Q: The target is a DUF3168 domain-containing protein from Caldiarchaeum subterraneum: MTWLTSLVEQLVQTIRGEAGIPVYVGWRPATTLPMATLQIRNCEITPLDLSANIHLITADVQIDFWHSSAKACDETVEKTLAALEQARGSLGIFFLGVEGLADVGDEKAFRKMLLLRLKTVK

The starting binder is a nanobody: QVQLQESGGGLVQPGGSLRLSCSASGSIFDILVMGWYRQALGKQRELVANITFDGSTKYIDSVKGRFTISRDNAKNMVYLQMNSLKPEDTAVYFCNAVLVVNEDGSDLSSYWGQGTQVTVSS

Predicted complex (target, then binder):
């Protein structure tokens, strides 16, 4: 499914470019600071027009951020949200919503977990 | 409420050109897909071309290279440029739009125009 791979790459590049931190696909423990991971938690594919082979894609995306301080972690989350909102037209995303934002305990770093829901048409 | 209005149909010689237009009016938050379908006498309606929110296009094989779909998002317009027309392109052409009427993207609806006749005859 090449459109999903392309979407993930575009999300990663957008975050990497605007937040200025390494971003990895798939959860992994932090090895350097700062860093983020991005994973697709769920992807629903709903037909909108079967004769045209058009589908609504609803994806739940989890992005975890690790940083050296809580303030820097929060700033990175803010940059990421701003970057994604500004890029949603070029990403083909007609809806982007924050489903959750939470501090998560981590033995080596400050970590924040961002849950997003996005919708696109493919 | 949303209304779609086609224009630009008519009678044309084989090898000729026509440009169809479709305007969408009413309470519209975003248009996700606009497209053209056609129905020849005694046949089922078939996709001709569509264009999605991100600008991606799809065409059926019989019109590739001859037809071009485009959209003007600022005006909520879609166009179908039809070149090198053939008698088998004779049909009623319908505009279709899949759109959202609210900003959270949860209320999607599909709308159809009334159709415009295209006749290709010597």
């Amino acid at each position: 499914m090449t459109w999903l791979t392309s979407l993930v790459e575009q999300l990663v590049q957008t975050i990497r470019g605007e937040a200025g931190i390494p971003v990895y696909v798939g959860w992994r423990p932090a090895t350097t600071l700062p860093m983020a991971t991005l994973q697709i938690r769920n992807c629903e594919i709903t037909p909108l027009d079967l004769s045209a082979n058009i589908h609504l894609i609803t994806a739940d995306v989890q992005i975890d951020f690790w940083h050296s301080s809580a303030k820097a972690c929060d700033e990175t989350v803010e940059k990421t949200l701003a970057a994604l909102e500004q890029a949603r037209g070029s990403l083909g995303i007609f809806f982007l919503g924050v489903e959750g934002l939470a501090d998560v305990g981590d033995e080596k770093a400050f970590r924040k977990m961002l849950l997003l829901r996005l919708k696109t048409v493919k | 409420q949303v209304q779609l209005q086609e224009s630009g149909g008519g009678l044309v010689q084989p090898g000729g050109s026509l440009r169809l237009s479709c305007s969408a009016s009413g309470s519209i938050f975003d248009i996700l897909v606009m497209g053209w379908y056609r129905q020849a006498l005694g046949k089922q309606r078939e996709l001709v071309a569509n264009i999605t929110f991100d600008g991606s296009t799809k065409y059926i094989d019989s019109v590739k290279g001859r037809f071009t779909i485009s959209r003007d998002n600022a005006k909520n317009m879609v166009y179908l440029q039809m070149n090198s027309l053939k008698p088998e392109d004779t049909a009623v052409y319908f505009c279709n739009a899949v759109l959202v009427v609210n900003e959270d993207g949860s209320d999607l609806s599909s709308y159809w125009g009334q159709g415009t006749q295209v006749t290709v005859s010597s």

Where does it sit?

A: Mostly against target strands bearing hydrophobic L48, I54, F94, F95 and V121, along with charged D49, K119 and K122. Numbering is sequential along each chain, without an antibody scheme. All structures and binding effects here are computed, not measured in a laboratory.

Q: Binder D30, in CDR1, grazes target F94. Would D30W change predicted binding?

A: Yes, it strengthens it, and this variant becomes the current lead. The pose shifts, and W30 lies against target R88, G89, G92, I93 and F94. Burying a broad ring probably outweighs the lost salt bridge from binder D54 to target K122.

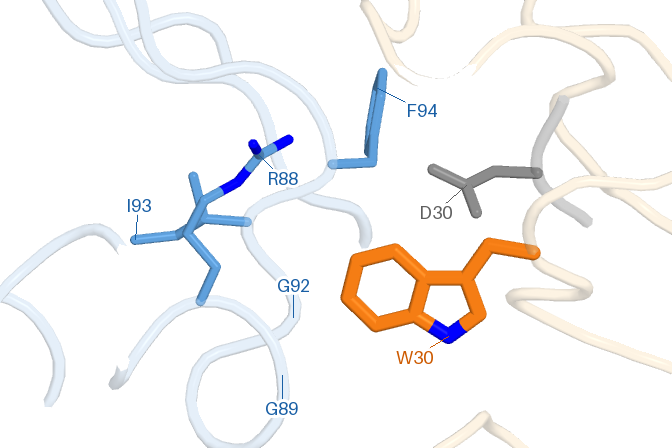
D30W beside target R88, G89, G92, I93 and F94, with the old side chain gray, the new one orange and target residues blue. Throughout, dashed lines are the polar contacts of just the one model drawn; only those that persist from model to model count as bonds in the text.

Q: W30 covers that patch, while in CDR3, D104 brushes target F94 and F95, and G105 brushes F94. Do W30I, D104L and G105W make a better binder?

A: No, a worse one is predicted. In a shifted pose, W105 meets target L56, F94, F95 and K119, but I30 keeps only F94 and L104 has no steady partner. The new packing may not repay the loss at position 30.

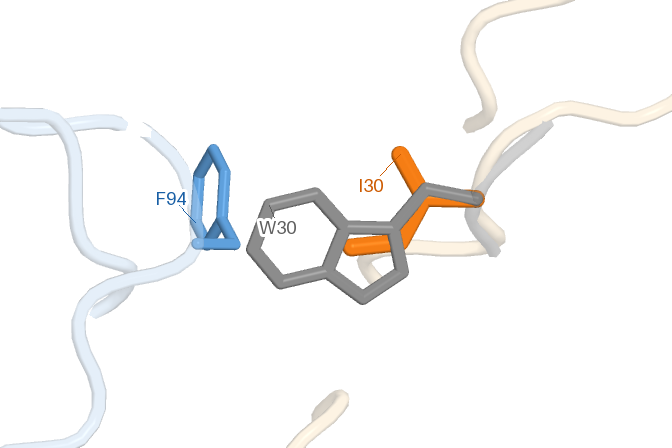
W30I near target F94, with the old binder laid onto the new pose.

Q: Binder S106 has no steady contact. How should S106D rank against the current lead?

A: Below it, by prediction. D106 forms a salt bridge with target K119, but the binder moves and W30 loses target G89, G92 and I93. The charge pair apparently comes at the expense of packing.

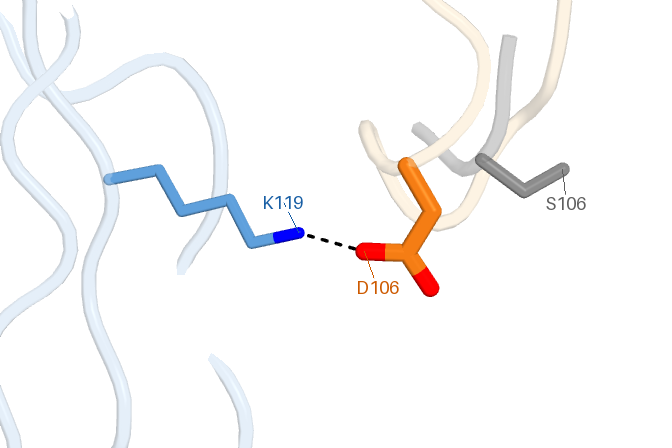
S106D near target K119, with the old binder laid onto the new pose.

Q: Binder L32 rests on target F94 and V121, N50 grazes target A52 and I54, and D104 still makes only light contact. Claim: L32I with N50S and D104S binds better. Agree?

A: Disagree; predicted binding is far worse. No reliable pose emerges, so there are no contacts to explain it.

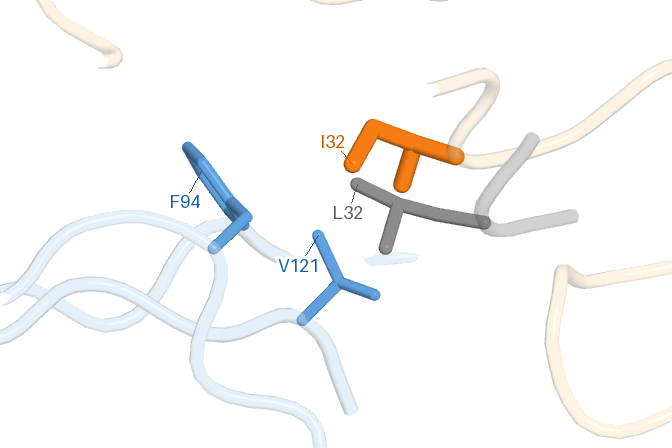
L32I with target F94 and V121.

Q: What's the verdict on W30T, N50Y and D104S, which replace the broadly packed ring and two light contacts?

A: Unfavorable: weaker modelled binding. The pose shifts, Y50 settles on target A52 and I54, and S104 makes a backbone hydrogen bond to target K119. T30 reaches only target F94, again suggesting that the ring matters.

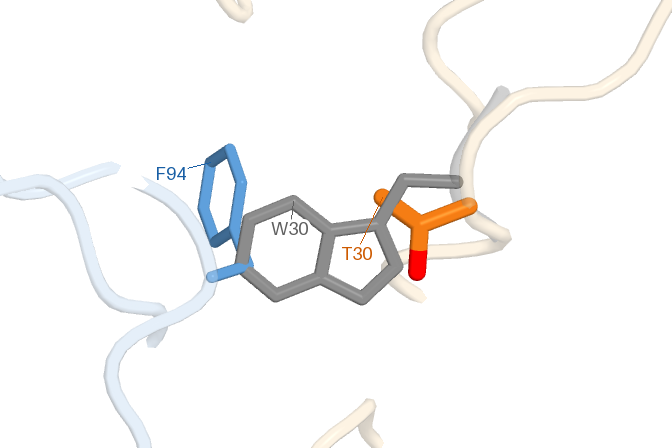
W30T near target F94, with the old binder laid onto the new pose.

Q: Binder L32, D104 and G105 all lie by target F94, only L32 snugly. Would L32F, D104N and G105R bind any differently?

A: Yes, far more weakly in the prediction, with no dependable pose. Phenylalanine might crowd the leucine's space, but the swaps cannot be separated.

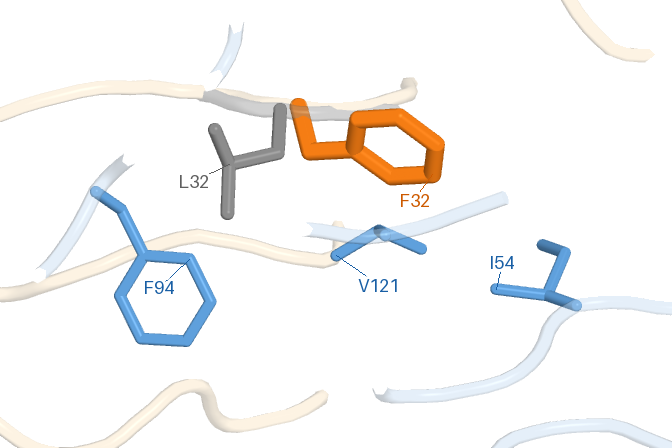
L32F with target I54, F94 and V121.

Q: Back to snug L32 and lightly engaged N50 and D104. Do L32W, N50R and D104E improve the binder?

A: No, it is expected to be far worse, and it cannot be placed confidently. Isoleucine, phenylalanine and tryptophan all accompany large losses, hinting that leucine's shape matters, though D104 also changes each time.

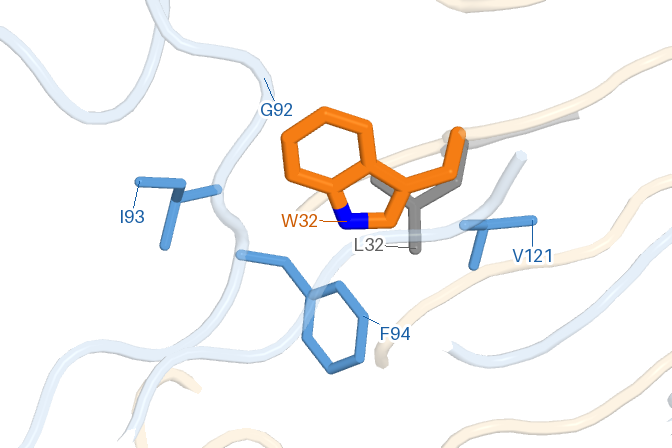
L32W with target G92, I93, F94 and V121.

Q: Binder K58 skims target N53. Where does K58L rank when joined by W30I and D104F, at the positions by target F94?

A: Below the current lead in predicted binding. The pose moves, L58 packs against target N53, and F104 makes a backbone hydrogen bond to target K119. Reduced packing at position 30 may contribute, as may the lost hydrogen bond from binder Y37 to target D49.

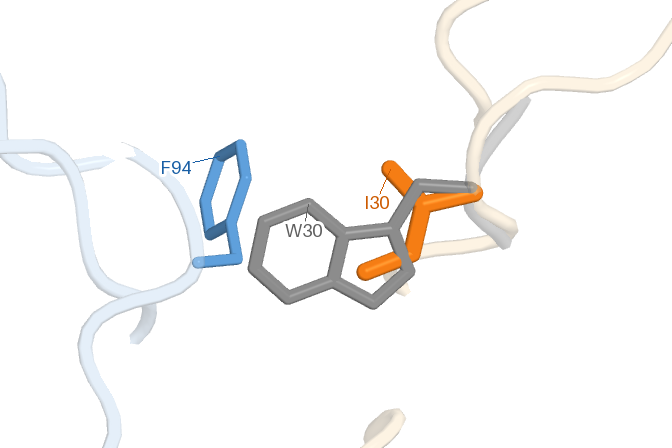
W30I near target F94, with the old binder laid onto the new pose.

Q: Binder N50 only grazes target A52 and I54, while binder T52 and N96 lack steady partners. Claim: N50M, T52I and N96R together bind better. Agree?

A: Agree, the prediction is better, and these join W30 in the current lead. M50 and I52 both cover target I54, with I52 also reaching V121 and K122. R96 forms a salt bridge with target D49 and a hydrogen bond to the backbone of target L48. W30 gives up some packing, but matching underused positions to hydrophobic and acidic neighbors plausibly compensates. No single swap can take the credit.

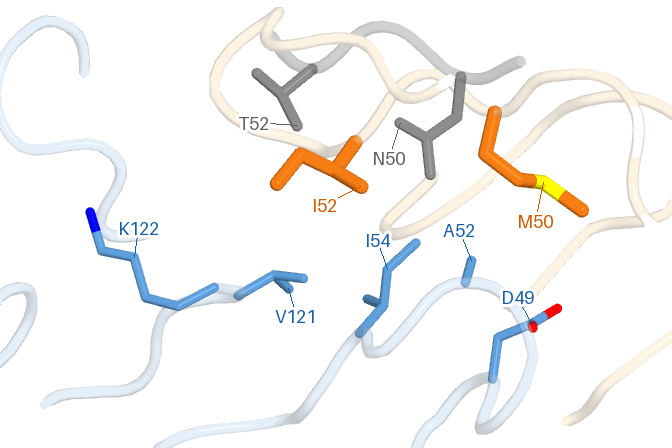
N50M and T52I with target D49, A52, I54, V121 and K122.

Q: Now W30 packs against target F94 and hydrogen-bonds to its backbone, L32 touches target L48, F94 and V121, and K58 hydrogen-bonds to the target backbone at A52 and N53. What's the verdict on W30M, L32W and K58S?

A: Unfavorable: far weaker predicted binding, with no trustworthy pose. Disturbing three engaged residues at once may be too much.

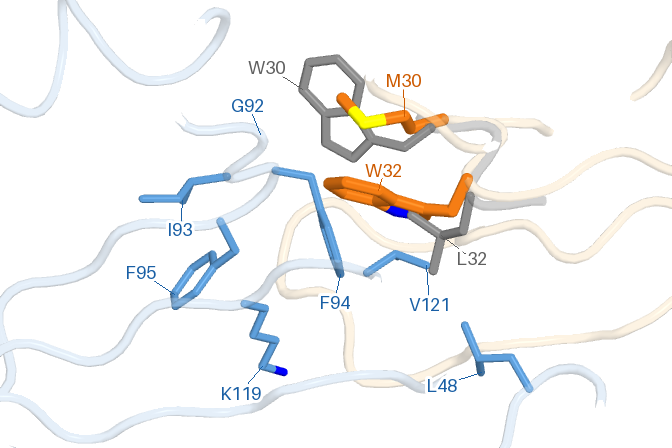
L32W and W30M laid onto the earlier pose, with target L48, G92, I93, F94, F95, K119 and V121.

Q: Binder F53, in CDR2, covers target G92, I93, F94 and V121. Would F53G alter binding?

A: Yes, it is predicted to weaken it. G53 merely brushes target G89 and G92. W30 regains some packing, apparently too little to replace the missing ring.

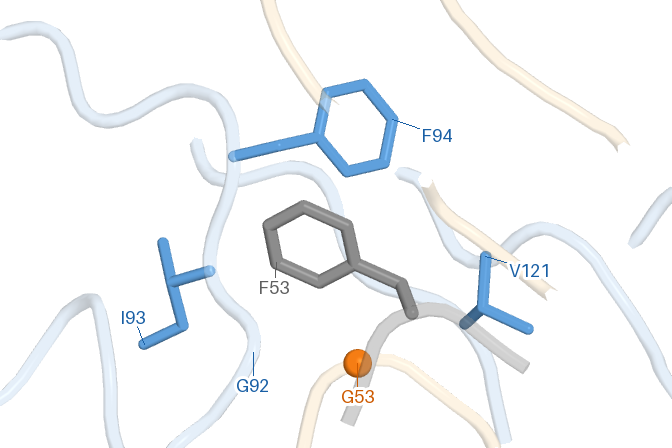
F53G with target G92, I93, F94 and V121.

Q: In CDR3, N102 has no steady partner, D104 touches target F95 and makes a backbone hydrogen bond to target K119, and S106 grazes that lysine. Do N102D, D104R and S106D make a better binder?

A: Yes, by prediction, and this becomes the current lead. R104 keeps those contacts and adds a salt bridge to target E99, despite the like charge of target R117 nearby. D106 pairs with target K119, while D102 stays unengaged. Since S106D alone hurts the earlier lead, its value seems to depend on the surrounding residues.

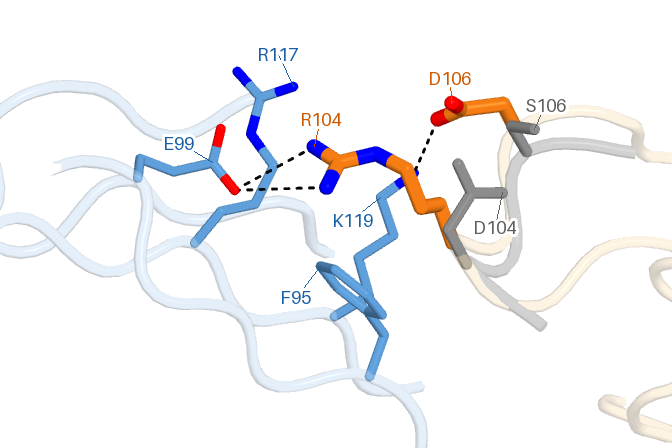
D104R and S106D with target F95, E99, R117 and K119.

Q: Binder L32 keeps its three hydrophobic partners, D54 skims target G92, V121 and K122, and L108 rests on target L48 and L56. How does L32D with D54F and L108Y rank?

A: Far below the current lead, as modelled. In a shifted pose, F54 meets target R88, G89 and F94, and Y108 hydrogen-bonds to the backbone of target P47. But D32 retains only target F94, which W30 loses. A charge probably suits this greasy patch poorly.

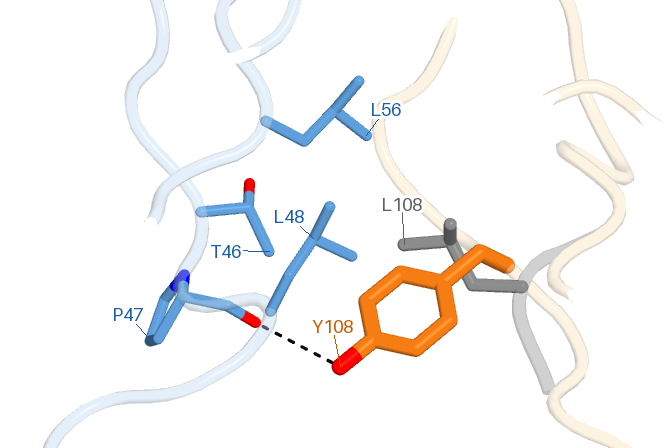
L108Y with target T46, P47, L48 and L56.

Q: Binder F53 covers target G92, F94 and V121, R96 holds target L48 and D49, and G105 makes a backbone hydrogen bond to target K119. Claim: F53L, R96K and G105T improve binding. Agree?

A: Disagree; it is predicted to bind worse. T105 hydrogen-bonds to target K119 and touches F94 and F95, but L53 loses target V121, and K96 keeps the salt bridge without the bond to target L48. Leucine may lack the ring's reach, and lysine the arginine's spread of hydrogen-bond donors.

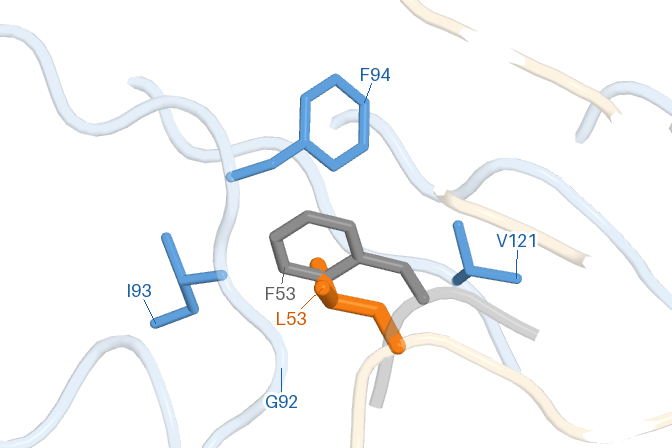
F53L with target G92, I93, F94 and V121.

Q: Binder V33 touches target L48 and I54, M50 shares I54, and R96 pairs with target D49. What's the verdict on V33L, M50W and R96W?

A: Unfavorable: much weaker computed binding. L33 keeps only target I54, W50 moves to target A52, and W96 touches D49 with no salt bridge. Extra bulk and lost charge pairing are likely causes.

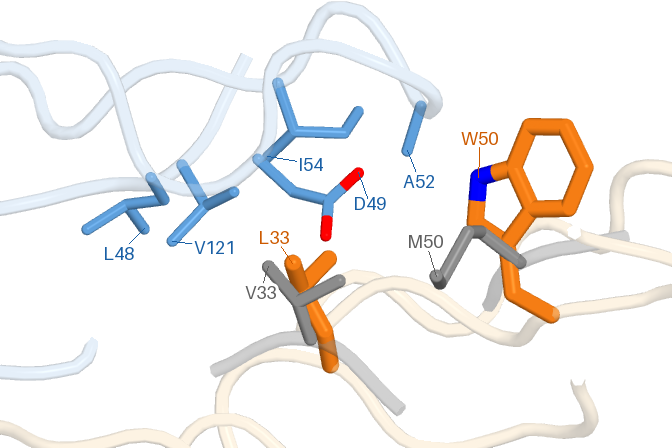
V33L and M50W with target L48, D49, A52, I54 and V121.

Q: Which design comes out best?

A: The one carrying D30W, N50M, T52I, N96R, N102D, D104R and S106D. It is predicted to bind far better than the start, with moderate confidence in its interface: QVQLQESGGGLVQPGGSLRLSCSASGSIFWILVMGWYRQALGKQRELVAMIIFDGSTKYIDSVKGRFTISRDNAKNMVYLQMNSLKPEDTAVYFCRAVLVVDERGDDLSSYWGQGTQVTVSS

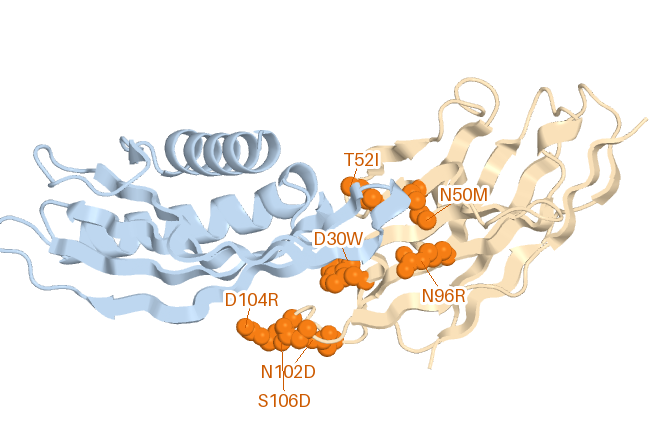
The final complex, with the target pale blue, the binder pale orange and side chains that differ from the start as orange spheres.

Q: So what does this target want from a binder?

A: The predictions favor fitted hydrophobic cover over target L48, I54, F94 and V121: aromatic rings at binder positions 30 and 53, leucine at 32, and moderately sized V33, M50, I52 and L108. Around that, they favor binder R96 against target D49, R104 against target E99 and D106 against target K119, with binder Y37 and K58 supplying hydrogen bonds. Only the two rings have support from single swaps; the rest is inferred from grouped swaps and contacts. The predictions argue against replacing L32, shrinking either ring, crowding positions 33, 50 and 96 together, or gaining a salt bridge at the cost of established packing.